Side-chain swaps in a minibinder against a phosphopantetheine binding protein

The target is a phosphopantetheine binding protein from Nocardiopsaceae.

Target sequence: MTGPPWADAERDSRATAAWIAGLYAHILEVGDVSADSDFFVLGGTSLLAMRLLDTIAETTGTRIPVRAFYHATRVSELAREVDARLPDATRGA

Starting binder: SDEKARRLEALLAGPDPEAVRAFVRENPAAVRRVLREMPPGEFRRELLEEFFGADESFLAADD

Backbone model:
Amino acid sequence: MTGPPWADAERDSRATAAWIAGLYAHILEVGDVSADSDFFVLGGTSLLAMRLLDTIAETTGTRIPVRAFYHATRVSELAREVDARLPDATRGA
Amino acid sequence: SDEKARRLEALLAGPDPEAVRAFVRENPAAVRRVLREMPPGEFRRELLEEFFGADESFLAADD
């Protein structure tokens, strides 16, 4: 299983936020994504949100509920939702 | 139209669930067009259930 750069060790929300900012930048084709950037303000759509959450699930094994995402559309907020659901290091392969 | 699709997106990202439900009642065809672009799956089902108070049968209706 391949995930964020720190996936085989200790995780924190700063590393997750950097990874999610990269996903926003890639999916939305924009630069300069920061921790307080909002997915829909940057031009996201529901279809792109589906792709974002599918990518997170595929990469991390963690499915973010749709309602949780719509309450956490900024990079830092989504990072916290992901971190709250990530398996501990003891759950690794 | 594209304008209705953009309005739906803005409402979904906003804080008012009642506004989303009202928009769906007033614009069912436009909402169906947006949702039919998505493949069947957990995201679409959750969106229908959590935000629209509907299920997949909503997408089968004729416009």

All structures and binding effects here are computed rather than measured, so they could be mistaken.

The first step swaps E42→L and F51→L in the binder's fourth helix. Predicted affinity drops sharply against the starting design, which remains the baseline. E42 forms a salt bridge with target R63, and F51 lies against target V66, R67 and Y70. Leucine supplies neither the charge nor the broad ring, so either loss could matter. The variant has no reliable docked position from which to read new contacts.

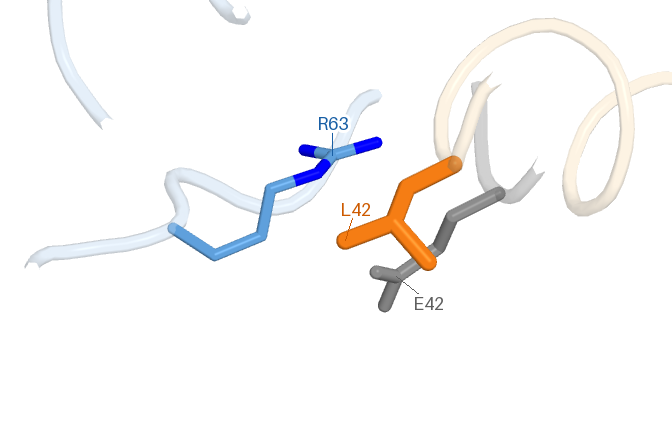
E42→L near target R63, overlaid on the baseline pose, with the old side chain gray, the new one orange and target residues blue, as in all close-ups. Each close-up shows one of several predicted models, with close polar atoms joined by dashes; only those that persist from model to model count as bonds in the text.

Next come E37→K, E42→D and F43→V. With these in place, the binder is predicted to bind far more loosely. F43 normally rests on a hydrophobic patch made of target A49, M50, L53 and V66, which valine is probably too small to cover. Aspartate keeps the charge at 42 but shortens its reach toward target R63, while E37, in the third helix, only grazes target L47. No dependable complex emerges.

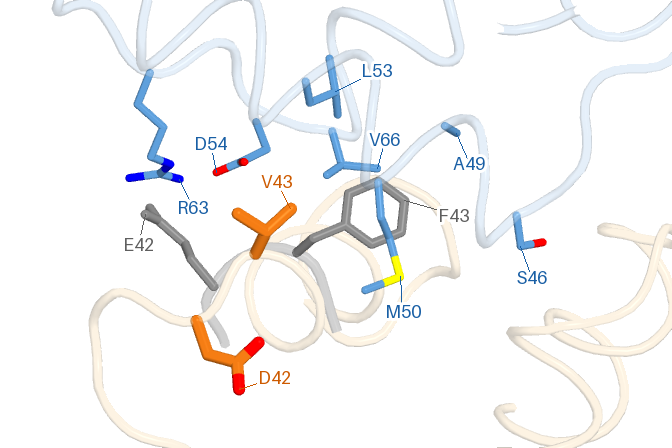
F43→V and E42→D among target A49, M50, L53, R63 and V66.

Step three pairs E46→Q with F51→M. The modelled interaction is greatly reinforced, and this becomes the baseline. Q46 gives up glutamate's salt bridge with target R63 but still packs against target V66 and hydrogen bonds to its backbone, which a neutral amide can do with a smaller cost for shedding water. The flexible M51 leans on target R67 alone, without the ring's contacts to V66 and Y70. Lost contacts don't readily explain a gain, and neither swap can claim it individually.

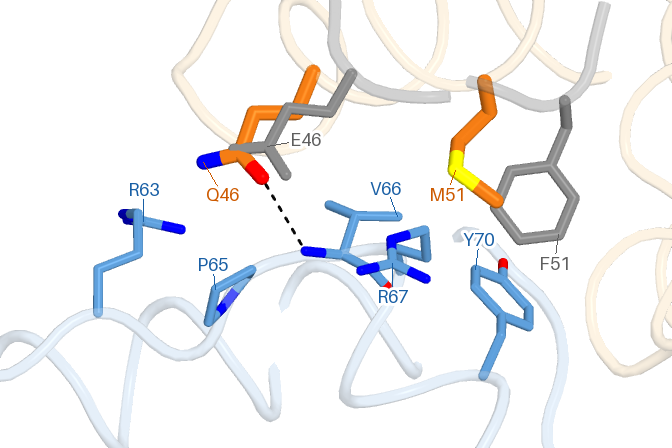
E46→Q and F51→M with target R63, V66, R67 and Y70.

In the first helix, the binder now gets E9→F and L12→F. The change seems to hurt badly, with the prediction no longer settling on a pose. In the baseline, E9 sits against target F40 and T45 and hydrogen bonds to target S46, including its backbone. Phenylalanine cannot make those bonds, and a second ring may crowd the spot where L12 meets target Y70.

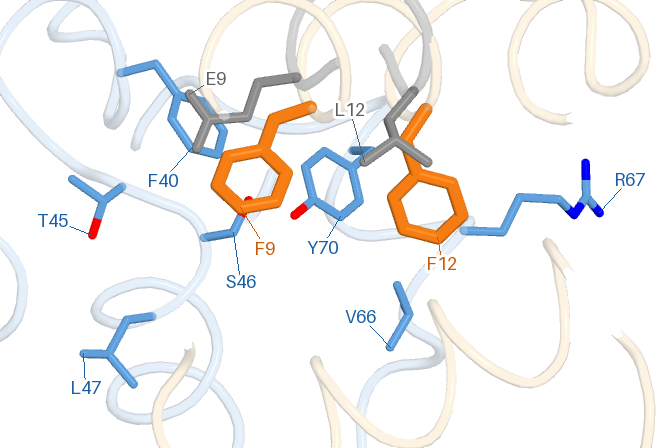
E9→F and L12→F overlaid on the baseline pose, near target F40, T45, S46 and Y70.

The following step is E37→D with L47→V. It is expected to hurt binding severely and yields no trustworthy complex. Binder E37 only brushes target L47, and the binder's own L47 only brushes target V66 and Y70, so the contacts say little about why. Aspartate and valine are both poorer helix formers than the residues they replace, which may unsettle the binder itself.

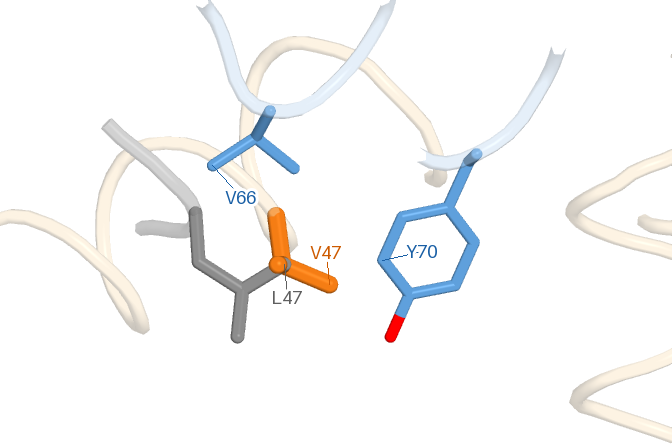
Binder L47→V beside target V66 and Y70.

With M38→I and Q46→W, computed affinity falls steeply, and the binder's placement becomes uncertain. M38, in a loop, spreads across target S46, L47 and M50, a surface that the shorter, branched isoleucine may follow less well. Tryptophan is much bulkier than Q46 and probably cannot reproduce its hydrogen bond to the backbone of target V66.

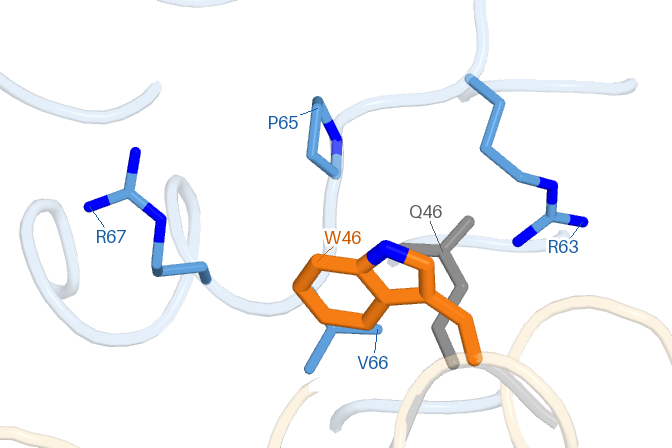
Q46→W overlaid on the baseline pose, near target R63, P65, V66 and R67.

Step seven combines E42→M, F43→L and Q46→A. Once these are in, the binder is predicted to hold the target much more loosely, with no convincing pose. Leucine is hydrophobic but smaller than F43, which in this baseline also reaches target Y70. Alanine cannot make the side-chain bond to target V66, and methionine removes the negative charge beside target R63. Any of these could be responsible.

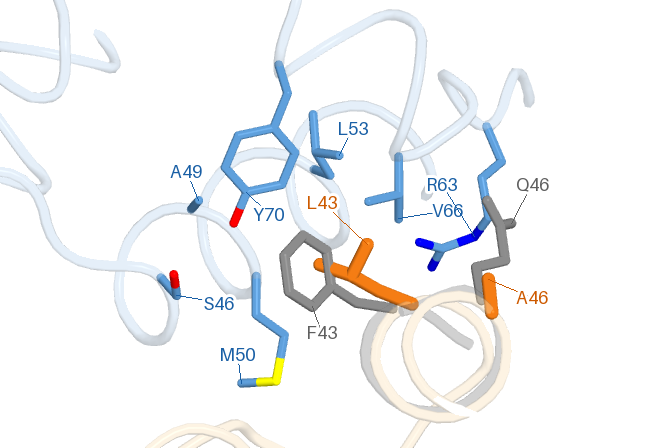
F43→L and Q46→A overlaid on the baseline pose, with target A49, M50, L53, V66 and Y70.

Then come E9→V, E42→R and M51→R. These swaps heavily undermine the predicted interaction, leaving the docking unresolved. Valine has no polar group to offer target S46. The new arginines replace residues that lie against target R63 and R67, so repulsion between like charges is a plausible further problem.

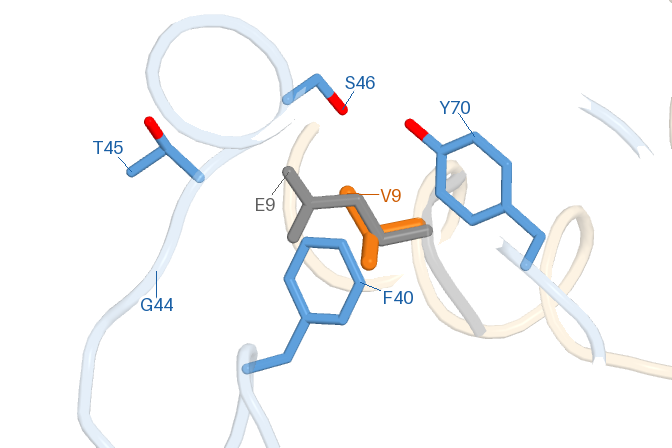
E9→V overlaid on the baseline pose, near target F40, T45 and S46.

The next pair is E9→L and F43→A. It seems to do serious harm, and no credible complex is modelled. Leucine is close to glutamate in size but cannot hydrogen bond to target S46. Alanine removes the whole ring from the hydrophobic patch around target M50 and L53, presumably leaving a gap.

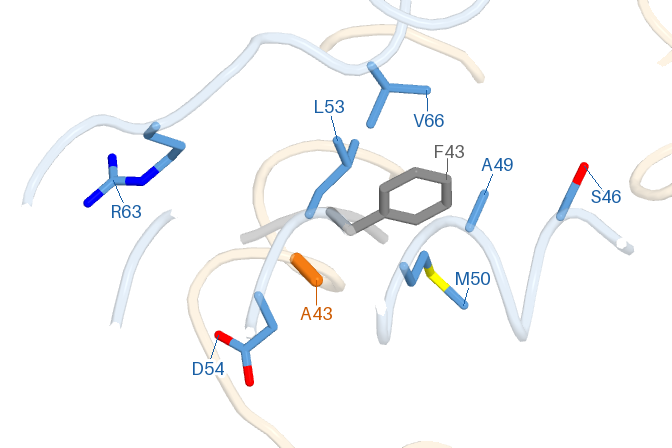
F43→A facing target A49, M50, L53 and V66.

Step ten makes G14→A and E42→A. The change is predicted to hurt binding greatly, without a clear pose. G14, at the end of the first helix, hydrogen bonds through its backbone to target H71. Alanine has the same backbone atoms, but it may not tolerate the geometry glycine allows there. At 42, it is probably too short to rest on target R63.

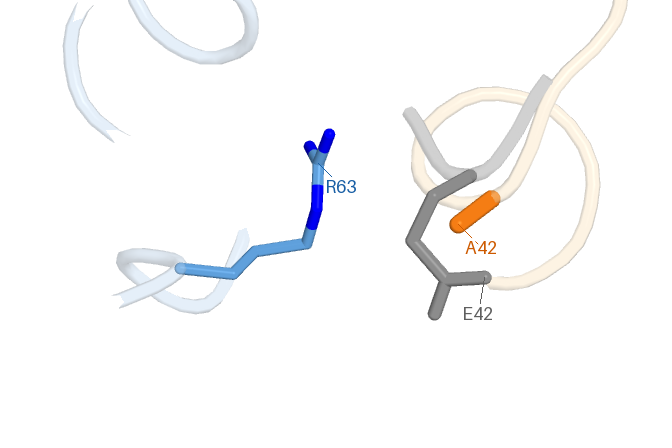
E42→A overlaid on the baseline pose, beside target R63.

After E9→R and E37→K, expected affinity is much reduced, and the binder finds no well-defined placement. Both swaps turn a negative charge positive. Arginine donates hydrogen bonds, so it is unlikely to replace a carboxylate that can accept them from target S46. The faint contact between E37 and target L47 offers little explanation for any effect of the lysine.

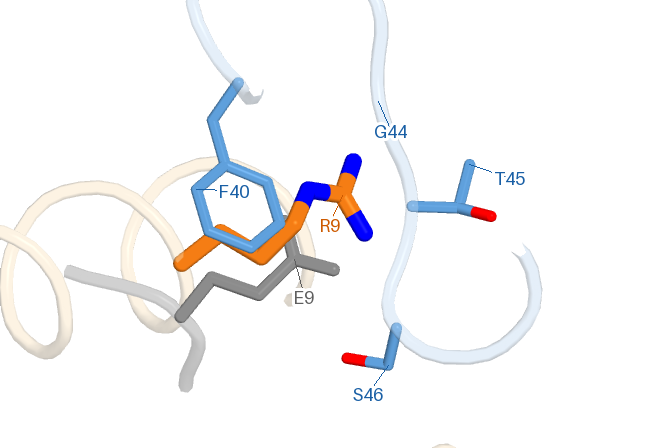
E9→R near target F40, T45 and S46.

Step twelve brings A13→E and E42→R. With this pair, the binder is modelled as binding far more weakly, and its pose is in doubt. A13 lightly touches target Y70 and H71, where a longer, charged side chain may not fit. R42 again puts a positive charge next to target R63.

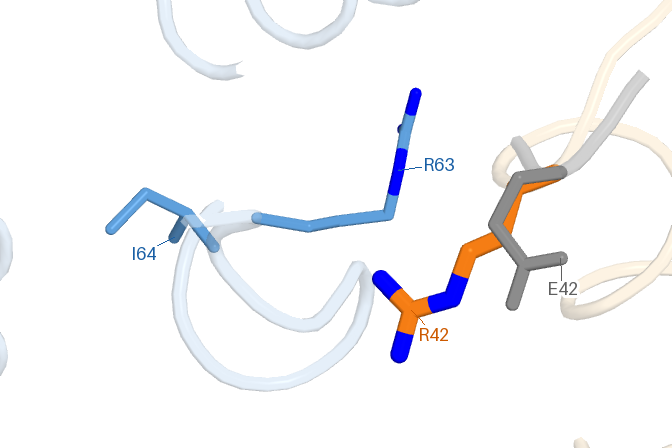
E42→R overlaid on the baseline pose, near target R63 and I64.

Next are L12→I and Q46→N. Conservative as they look, they badly undermine the computed interaction, and no reliable complex results. Isoleucine branches closer to the backbone than L12 and may fit differently against target Y70. Asparagine keeps the amide but is one carbon shorter, perhaps too short to reach the backbone of target V66.

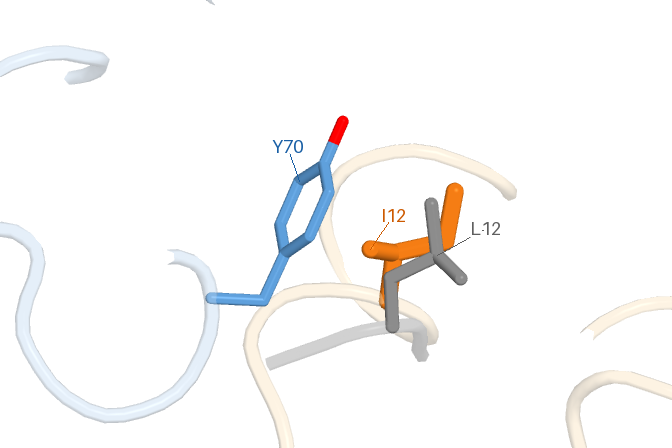
L12→I overlaid on the baseline pose, beside target Y70.

Step fourteen swaps P15→A in a loop and P17→E in the second helix. The change seems to help predicted binding, and it becomes the baseline. Neither proline keeps a steady contact with the target. A15 now rests against target H71, while E17 lies along target R67, forms a salt bridge with it and hydrogen bonds to H71. Elsewhere, binder A13 picks up target F40, and binder L47 settles onto target V66 and Y70. An acid suits this basic, polar edge, though the step cannot separate its contribution from the alanine's.

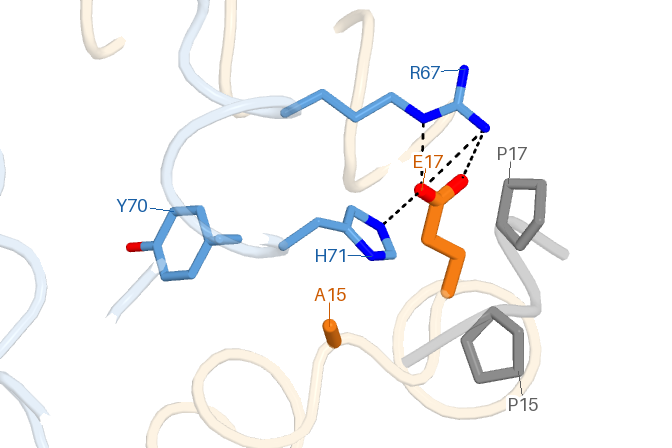
P17→E and P15→A with target R67, Y70 and H71.

Then A15→P and Q46→E restore two starting residues. This is predicted to hurt binding, so A15 and Q46 stay. Proline only skims target H71, and binder E50 stops packing against target R67. E46 keeps the same contacts with target V66 as glutamine, without recovering its earlier salt bridge to R63. It may therefore bring a charge to the interface with too little compensation, but the proline could equally explain the loss.

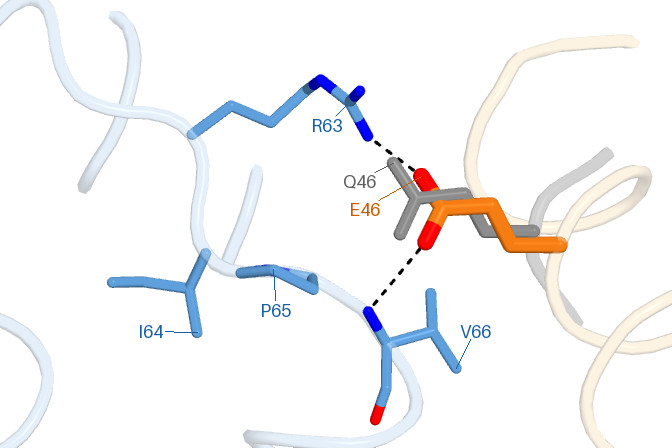
Q46→E near target R63, I64, P65 and V66.

The next step has A15→S, E17→L and E37→M. Predicted affinity is greatly reduced. S15 trades packing on target H71 for a hydrogen bond to the backbone of target Y70. L17 only just reaches target R67 and loses both the salt bridge and the bond to H71. M37 grazes target L47 as before, while binder F43 loses touch with Y70. The missing polar contacts at 17 are the likeliest cause, though not a proven one.

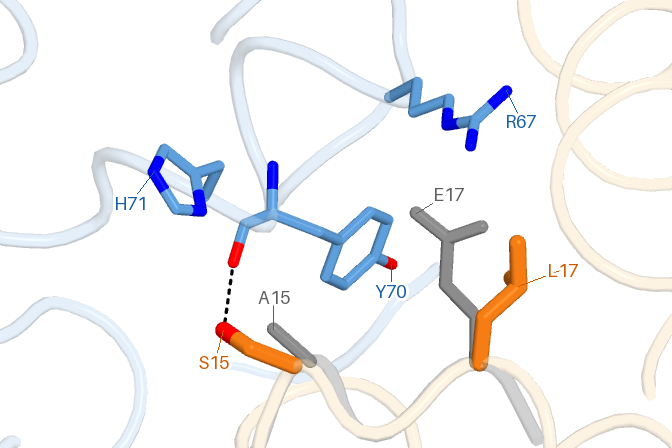
A15→S and E17→L with target R67, Y70 and H71.

Step seventeen makes E37→A, M38→H and A61→E. Once these are adopted, the binder is predicted to bind more tightly, giving a new baseline. H38 keeps methionine's packing on target S46 and L47 and adds hydrogen bonds to S46 and the backbone of L47. A ring with polar nitrogens seems well suited to that mixed surface. Binder F43 gains target S46 but loses Y70, and binder E50 gains a bond to the backbone of target V66. A37 still only brushes target L47, and E61 makes no lasting contact. Histidine offers the clearest explanation, but it is not tested alone.

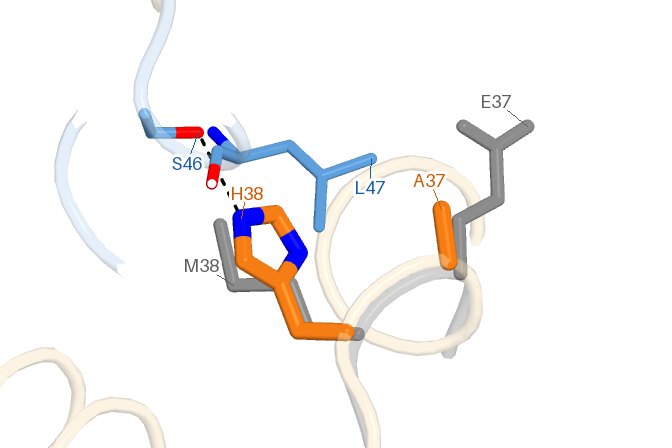
M38→H and E37→A beside target S46 and L47.

Step eighteen pairs E17→L with A37→I. They strongly undermine the predicted interaction, and no dependable pose remains. Leucine again removes the carboxylate that engages target R67 and H71. A37 has only marginal contact with target L47, so isoleucine might contribute through bulk or helix strain, but the contacts cannot say.

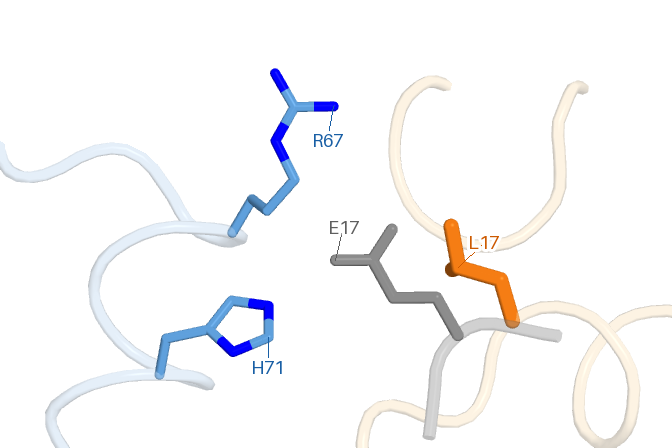
E17→L facing target R67 and H71.

The best design overall is the one from step seventeen, carrying P15→A, P17→E, E37→A, M38→H, E46→Q, F51→M and A61→E. It is predicted to bind far better than the start, with a confidently modelled interface.

Final binder: SDEKARRLEALLAGADEEAVRAFVRENPAAVRRVLRAHPPGEFRRQLLEEMFGADESFLAEDD

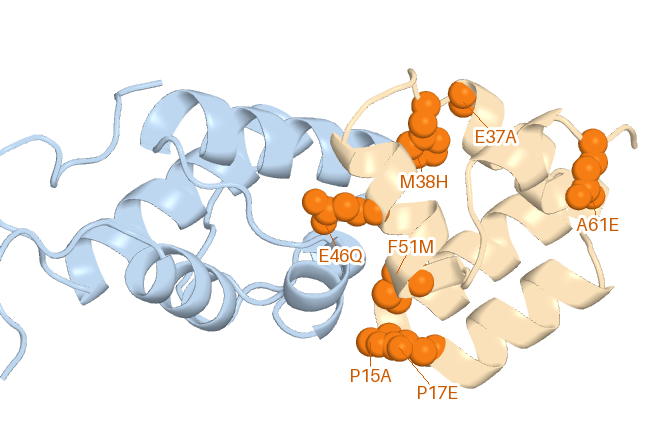
The final complex, with the target pale blue, the binder pale orange and side chains that differ from the start as orange spheres.

Since every step changes several residues, what the predictions favor is a pattern more than a rule for each position. At the center, they favor the large aromatic F43 on target A49, M50, L53 and V66. Around it, binder P39 covers target M50, binder L47 meets target V66, L12 meets target Y70, and the flexible M51 ends up on target R67 and Y70. Small residues at binder positions 13 to 15 suit the approach to target F40 and H71.

The polar contacts appear to need the right length and bonding groups. The predictions favor E9 and H38 at target S46 and L47, Q46 and E50 at the backbone of target V66 and R67, E17 at target R67 and H71, and E42 beside target R63. The swaps to avoid are those that shrink F43, replace E9 or E17 with a hydrophobic residue, change the length of Q46, or place a positive charge against the target's arginines.